Q: The target is a DUF1748-domain-containing protein from Coemansia.

Target sequence: MTMFGRLVHYGVDLVLISTALAGIRRSTGLTPKLDDANSTVQGMIKQYLDVGERVIDYAKPWMADSKLFKRQP

Starting minibinder: NPLNNQIAFAIIVIGIIPITILIVRSLKKELRERIEKGEDPELAKRALKILSAMEKLLQKRLKEAEEVLIQLQKKAEEERAANN

Here is the predicted structure of the unmutated complex.
């Protein structure tokens, strides 16, 4: 596997982790408390977490359509 | 200039991973506090298990990405020496 291919794979993993973090935050109602981080790092955290929130929001209509096939006769 | 692009991409990946680890650790702390208070402990225990797996994966990916960056930088230095 090429070095670029490895990096792309790692990037995909990070997006998937952000998505899973969004799911956990929605299920538990918790928000990370990173008060010791400076404002630049806090902004990066918000941007990174927003990626996962967007993935979930994009996926929700698709999941609802799929479940319609398996609802009740 | 594809080698420089790959180095930039590696730096971005390496920078994101520690931020993600900080997020994971913060959420783990909050979930442990929730369990101590007895507030919805079964959901919190499940989330804590997932977050622990995420942290292990992130630590592994950080090491791997650092190795890729070192290889890319070494290759780029060799090309600069050959071209200059």
């Amino acid at each position: 596997m090429t070095m670029f291919g490895r990096l792309v794979h790692y990037g995909v993993d990070l997006v998937l982790i952000s998505t899973a973090l969004a799911g956990i935050r929605r299920s538990t109602g918790l928000t990370p408390k990173l008060d010791d981080a400076n404002s630049t790092v806090q902004g990066m955290i918000k941007q990174y977490l927003d990626v996962g929130e967007r993935v979930i929001d994009y996926a929700k209509p698709w999941m609802a359509d799929s479940k319609l096939f398996k609802r009740q006769p | 200039n594809p080698l420089n692009n790959q180095i930039a991409f590696a730096i971005i990946v390496i920078g994101i991973i520690p931020i993600t680890i900080l997020i994971v650790r913060s959420l783990k702390k909050e979930l442990r506090e929730r369990i101590e208070k007895g507030e919805d402990p079964e959901l919190a225990k499940r989330a804590l298990k997932i977050l622990s797996a995420m942290e292990k994966l992130l630590q592994k990916r950080l090491k791997e990405a650092e190795e890729v960056l070192i290889q890319l930088q070494k290759k780029a230095e060799e090309e600069r020496a050959a071209n200059n």

A: Every structure here, and every gain, loss or tie in binding, is computed rather than measured.

Q: Assuming a variant with the binder edits V13I, S26D and E30Q were built, would it be expected to beat the starting design at binding?

A: Most likely, yes, and it becomes the current lead. In the binder's first helix, Ile13 rests against target Leu7 and Tyr10, which the smaller valine only grazes. Binder Asp26 keeps serine's hydrogen bond to the backbone of target Lys33, whose positive charge may suit it, while Gln30 adds one to the backbone of target Thr31. No single edit can take the credit.

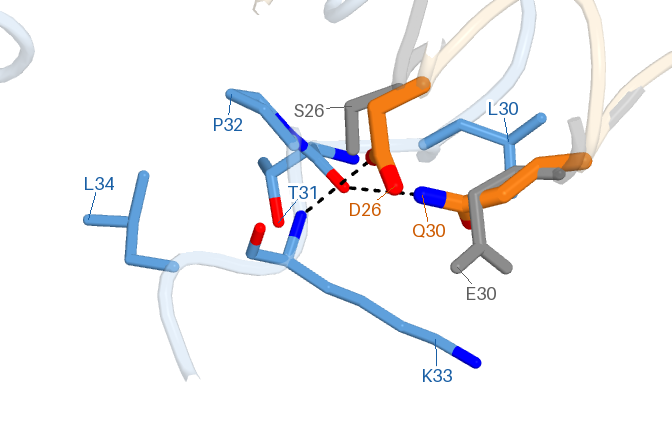
E30Q and S26D, with old side chains in gray, new ones in orange and target Leu30 through Leu34 in blue. In every panel, a dashed line is a polar contact in that particular model; the description keeps to bonds found in a majority of the models.

Q: Does binding survive L22I, D26S and Q30R intact?

A: No, it is predicted to weaken, so the current lead stays. Binder Ile22 only brushes target Ile45. Both backbone hydrogen bonds persist, but binder Ser26 no longer packs against target Lys33, and Arg30 brings a positive charge near that lysine, plausibly repelling it.

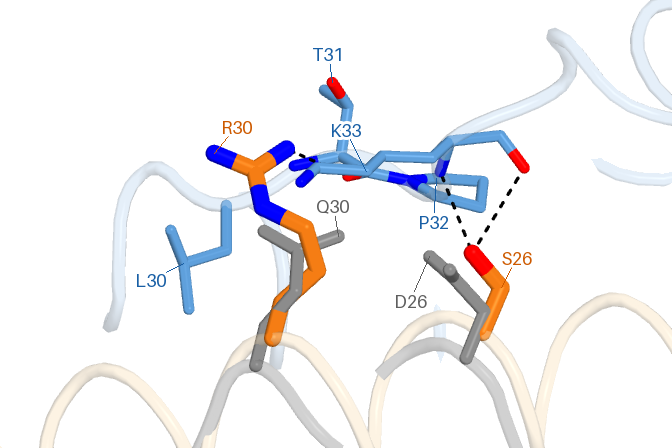
Q30R and D26S beside target Leu30 through Lys33.

Q: How would predicted binding shift if the binder took on F9H, I13A, I17H and V68F?

A: It would likely weaken sharply. Binder Phe9 covers target Phe4, Leu7 and Val8, whereas His9 scarcely reaches Leu7, and Ala13 gives up target Leu7 and Tyr10. Binder His17 still meets target Leu14, and Phe68, in the second helix, adds target Tyr10. The lost hydrophobic packing probably outweighs that gain.

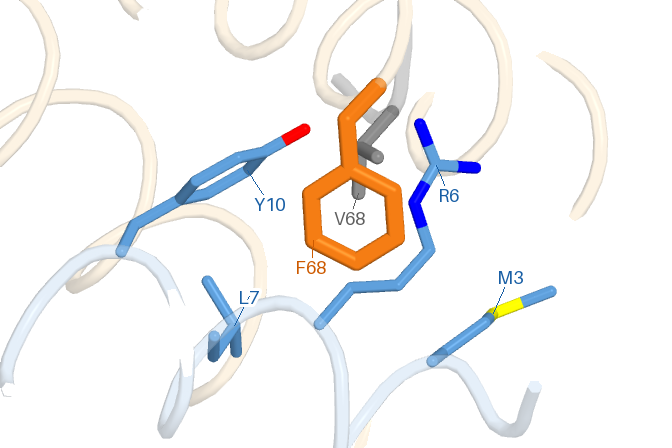
V68F with target Met3, Arg6, Leu7 and Tyr10.

Q: Might the Q6V, D26E and L58W variant be expected to bind more poorly?

A: Yes, far poorer binding is expected. In the current lead, Gln6 meets target Phe4, Asp26 meets target Pro32 and Lys33, and Leu58 meets target Ile17. The variant cannot be placed reliably on the target, so there are no new contacts to explain the drop.

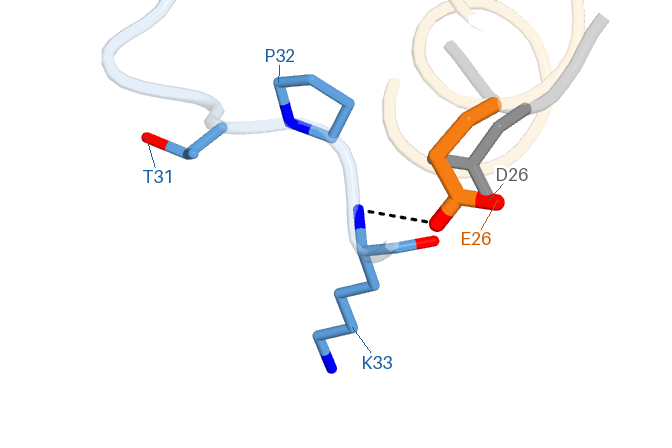
D26E with target Thr31, Pro32 and Lys33.

Q: Where does the I13V, I16G, D26S and M54L variant stand relative to the current lead?

A: Far behind in predicted binding. Binder Ile16 lies against target Leu14 and Tyr48, and glycine loses nearly all of that and may loosen the helix. Binder Val13 lets go of target Leu7, Ser26 loses packing with target Lys33, and Leu54 keeps target Ile17 but not Ala20 or Leu21. The blame cannot be divided among the edits.

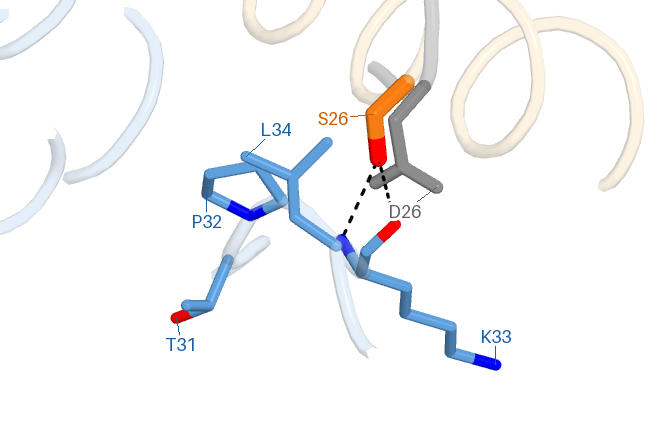
D26S beside target Thr31 through Leu34.

Q: If built, would the L31V, L58M and A65P variant be expected to bind better than the current lead?

A: Probably not; it is predicted to fall far short. The edited positions keep their partners, and binder Met58 even adds target Leu14. But Pro65, facing target Tyr10, sits within the binder's second helix and cannot donate a backbone hydrogen bond. It may distort that helix, which would fit nearby Val68 losing target Leu7.

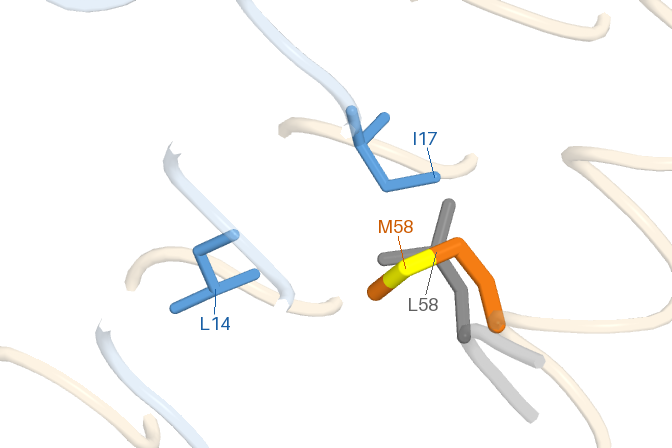
L58M with target Leu14 and Ile17.

Q: Does binding come through L27V, R34K, L57F and V68H intact?

A: No, it is predicted to weaken greatly. Binder Leu27 spans Leu30, Thr31 and Pro32 in the target's loop, while the shorter valine reaches only Pro32. Binder Lys34 keeps arginine's hydrogen bond to the backbone of target Thr28 but loses target Leu30, and His68 loses target Leu7. New packing by binder Phe57 against target Asp13 and Ile17 apparently cannot compensate.

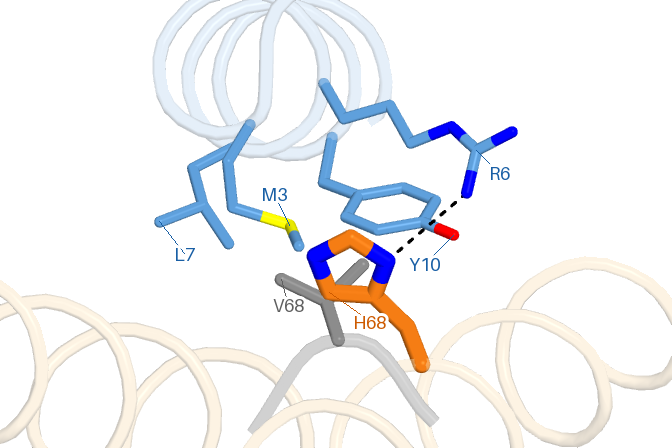
V68H with target Met3, Arg6, Leu7 and Tyr10.

Q: How would modelled binding shift with I17K and K75R?

A: It would likely drop a long way. Binder Ile17 sits against target Leu14, whereas Lys17 finds no lasting partner, presumably because a charge suits that nonpolar surface poorly. Binder position 75 only skims target Met3 with either side chain, making I17K the likelier cause.

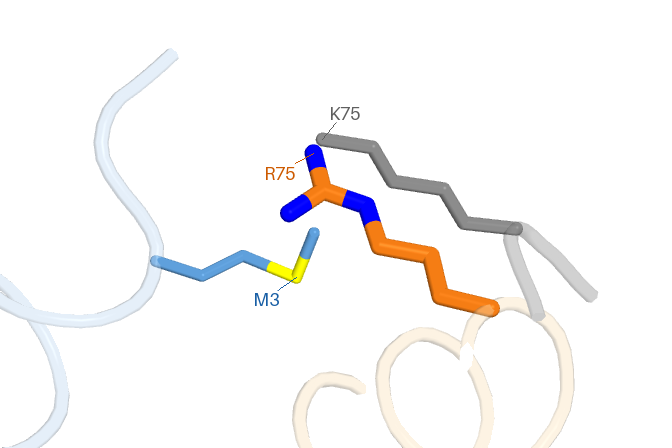
K75R near target Met3.

Q: Might F9M, L27G and R34F be expected to make binding poorer?

A: Yes, much poorer binding is expected. Binder Met9 retains phenylalanine's partners, but Gly27 and Phe34 both lose steady contact with the target. Packing along target Leu30 to Pro32 and the hydrogen bond to target Thr28 go with them, suggesting that the hold around this loop matters.

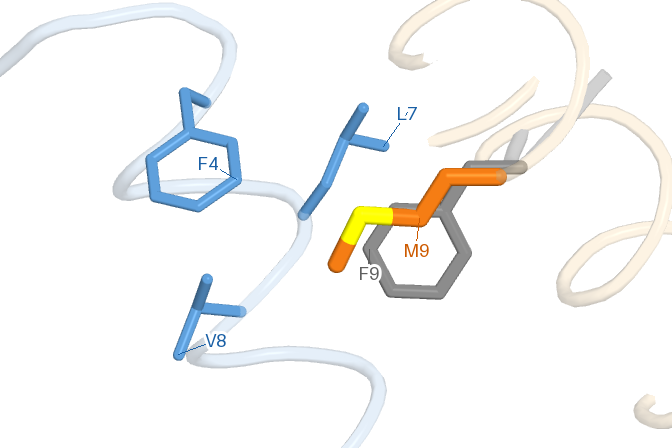
F9M with target Phe4, Leu7 and Val8.

Q: Where does the F9Y and I13Y variant stand against the current lead?

A: Far behind, by prediction. Binder Tyr13 keeps target Leu7 and Tyr10, adding Gly11 and a hydrogen bond to the Leu7 backbone. However, binder Tyr9 all but leaves the target's Phe4, Leu7 and Val8 patch, and binder Ala10 loses Leu7 too. The bulkier, more polar tyrosines may crowd this region.

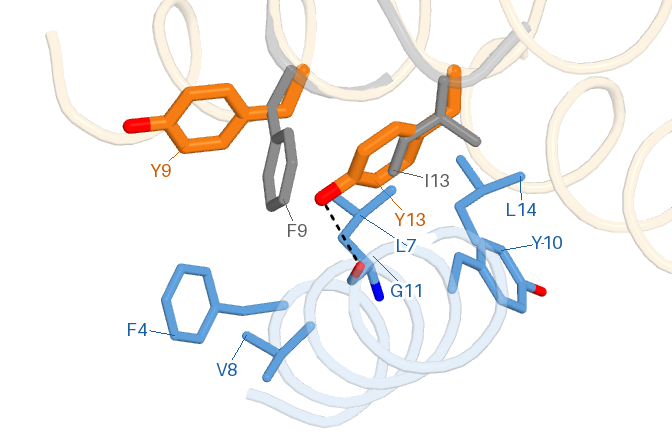
I13Y and F9Y with target Phe4, Leu7, Val8, Tyr10 and Gly11.

Q: Assuming the I16T and T20A variant were built, would it be expected to beat the current lead at binding?

A: Most likely, yes, and both edits carry forward. In the first helix, binder Thr16 still meets target Leu14 and Tyr48, and Ala20 still meets target Tyr48. Binder Ile23 now also reaches target Leu21 and Tyr48, so the smaller side chains may let the helix settle more snugly.

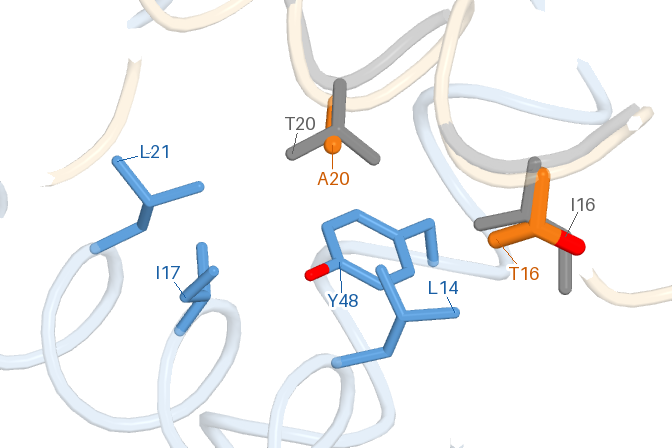
I16T and T20A with target Leu14, Ile17, Leu21 and Tyr48.

Q: Does binding survive I13M, I23V and R61M intact?

A: No, modelled binding falls steeply from the new current lead. Binder Met61 stays beside target Asp13 but cannot form arginine's salt bridge. The shorter binder Val23 loses target Leu21 and Tyr48, and Met13 trades target Leu7 for Gly11 and Leu14. Both the missing charge pair and the altered packing could contribute.

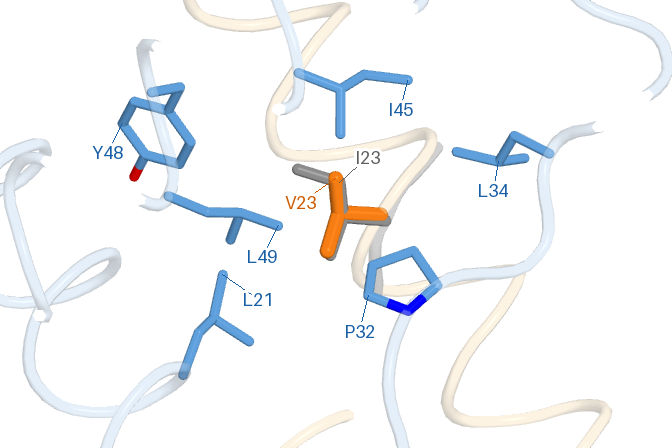
I23V with target Leu21, Pro32, Ile45, Tyr48 and Leu49.

Q: How would predicted binding shift if the binder took on L22Y and Q30L?

A: It would likely weaken. Binder Tyr22 gains packing against target Ile45, where leucine only grazes target Val41. But leucine at binder position 30 cannot make glutamine's hydrogen bond to the backbone of target Thr31, and it also loses target Leu30. That seems the larger effect.

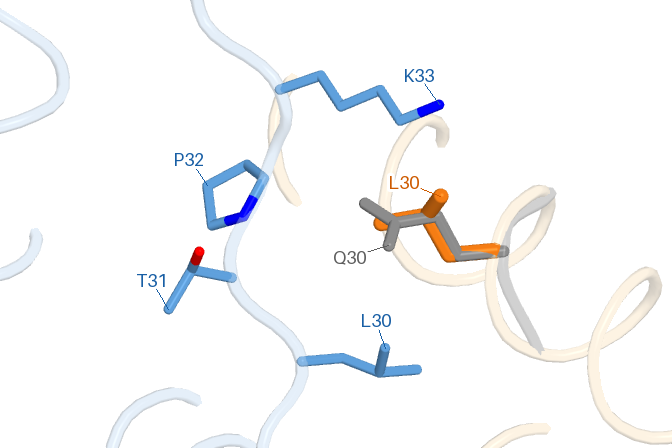
Q30L beside target Leu30 through Lys33.

Q: Might the Q71E and K74R variant be expected to bind more poorly?

A: No; predicted binding is similar, and the current lead stays. Late in the second helix, binder Glu71 leans on target Met3, which glutamine only brushes, and position 74 has no stable contact either way. This edge of the interface appears tolerant.

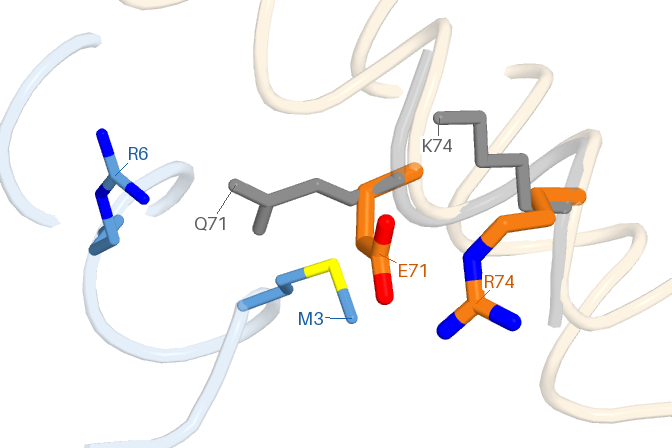
Q71E and K74R with target Met3 and Arg6.

Q: Where does the I11N, K29R, M54A and V68T variant stand relative to the current lead?

A: Ahead in predicted binding, so it takes over. Binder Thr68, about valine's size, keeps target Met3 and Leu7 and adds a hydrogen bond to target Arg6. Binder Ala54 gives up target Ala20 and Leu21, yet binder Ile13, Ala47 and Leu57 gain target Leu14, Ile24 and Asp13 respectively, perhaps through a closer fit. Binder Asn11 and Arg29 make little or no contact. The gain belongs to the set.

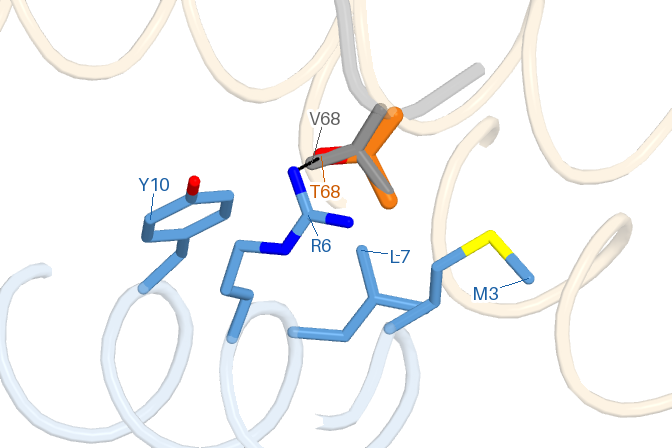
V68T with target Met3, Arg6, Leu7 and Tyr10.

Q: If built, would the D26N, L51A, R61H and A65F variant be expected to bind better than the current lead?

A: Probably not; it is predicted to fall well short. Binder His61 swaps the salt bridge with target Asp13 for a hydrogen bond, and Ala51 hardly reaches target Ile24, leucine's partner. Those losses are plausible causes. Binder Asn26 keeps aspartate's contacts without its charge, while Phe65 gains target Leu7 as binder Ala10 loses it.

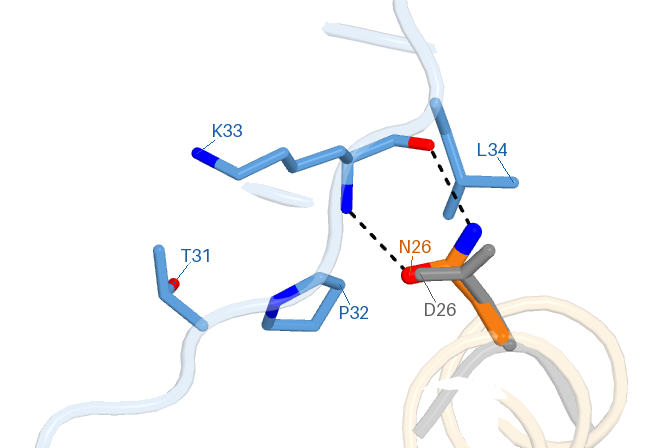
D26N beside target Thr31 through Leu34.

Q: Which design is best overall?

A: The one carrying I11N, V13I, I16T, T20A, S26D, K29R, E30Q, M54A and V68T. It is predicted to bind far better than the start, with a confidently modelled interface.

Final sequence: NPLNNQIAFANIIIGTIPIAILIVRDLKRQLRERIEKGEDPELAKRALKILSAAEKLLQKRLKEAEETLIQLQKKAEEERAANN

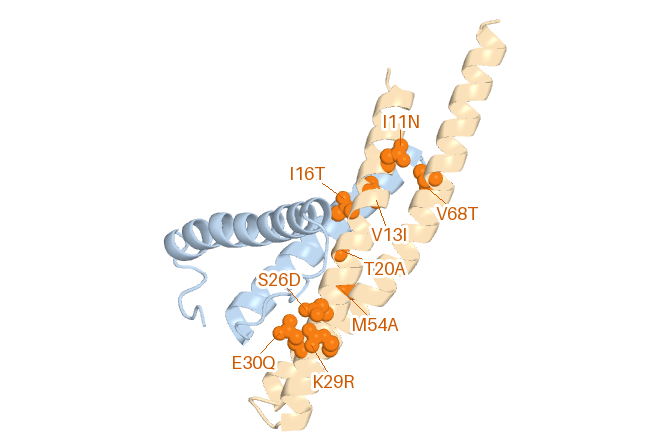
The final complex, with the target pale blue, the binder pale orange and side chains that differ from the start as orange spheres.

Q: What does this target want from a binder?

A: The predictions favor two helices with a hydrophobic face and well-placed polar groups, though the edits come in sets, so each position's role is inferred. Binder Phe9, Ile13 and Ile17 cover target Leu7, Val8, Tyr10 and Leu14. Binder Ile23 fits among target Leu21, Pro32, Ile45 and Leu49, while binder Leu51 and Leu58 meet target Ile24 and Ile17.

Around the target's loop, they favor binder Leu27 for packing, with Asp26, Gln30 and Arg34 hydrogen bonding to the target backbone. On the second helix, they favor a positive Arg61 opposite target Asp13 and a compact, polar Thr68 beside target Arg6. Small side chains suit binder positions 16, 20 and 54, as threonine, alanine and alanine.

The predictions disfavor variants that put glycine or proline in the binder's helices, polar rings at 9, a charge at 17, or arginine at 30 near target Lys33. They also go against those that shorten the hydrophobic side chains at binder positions 23, 27 or 51, or give up the salt bridge at 61.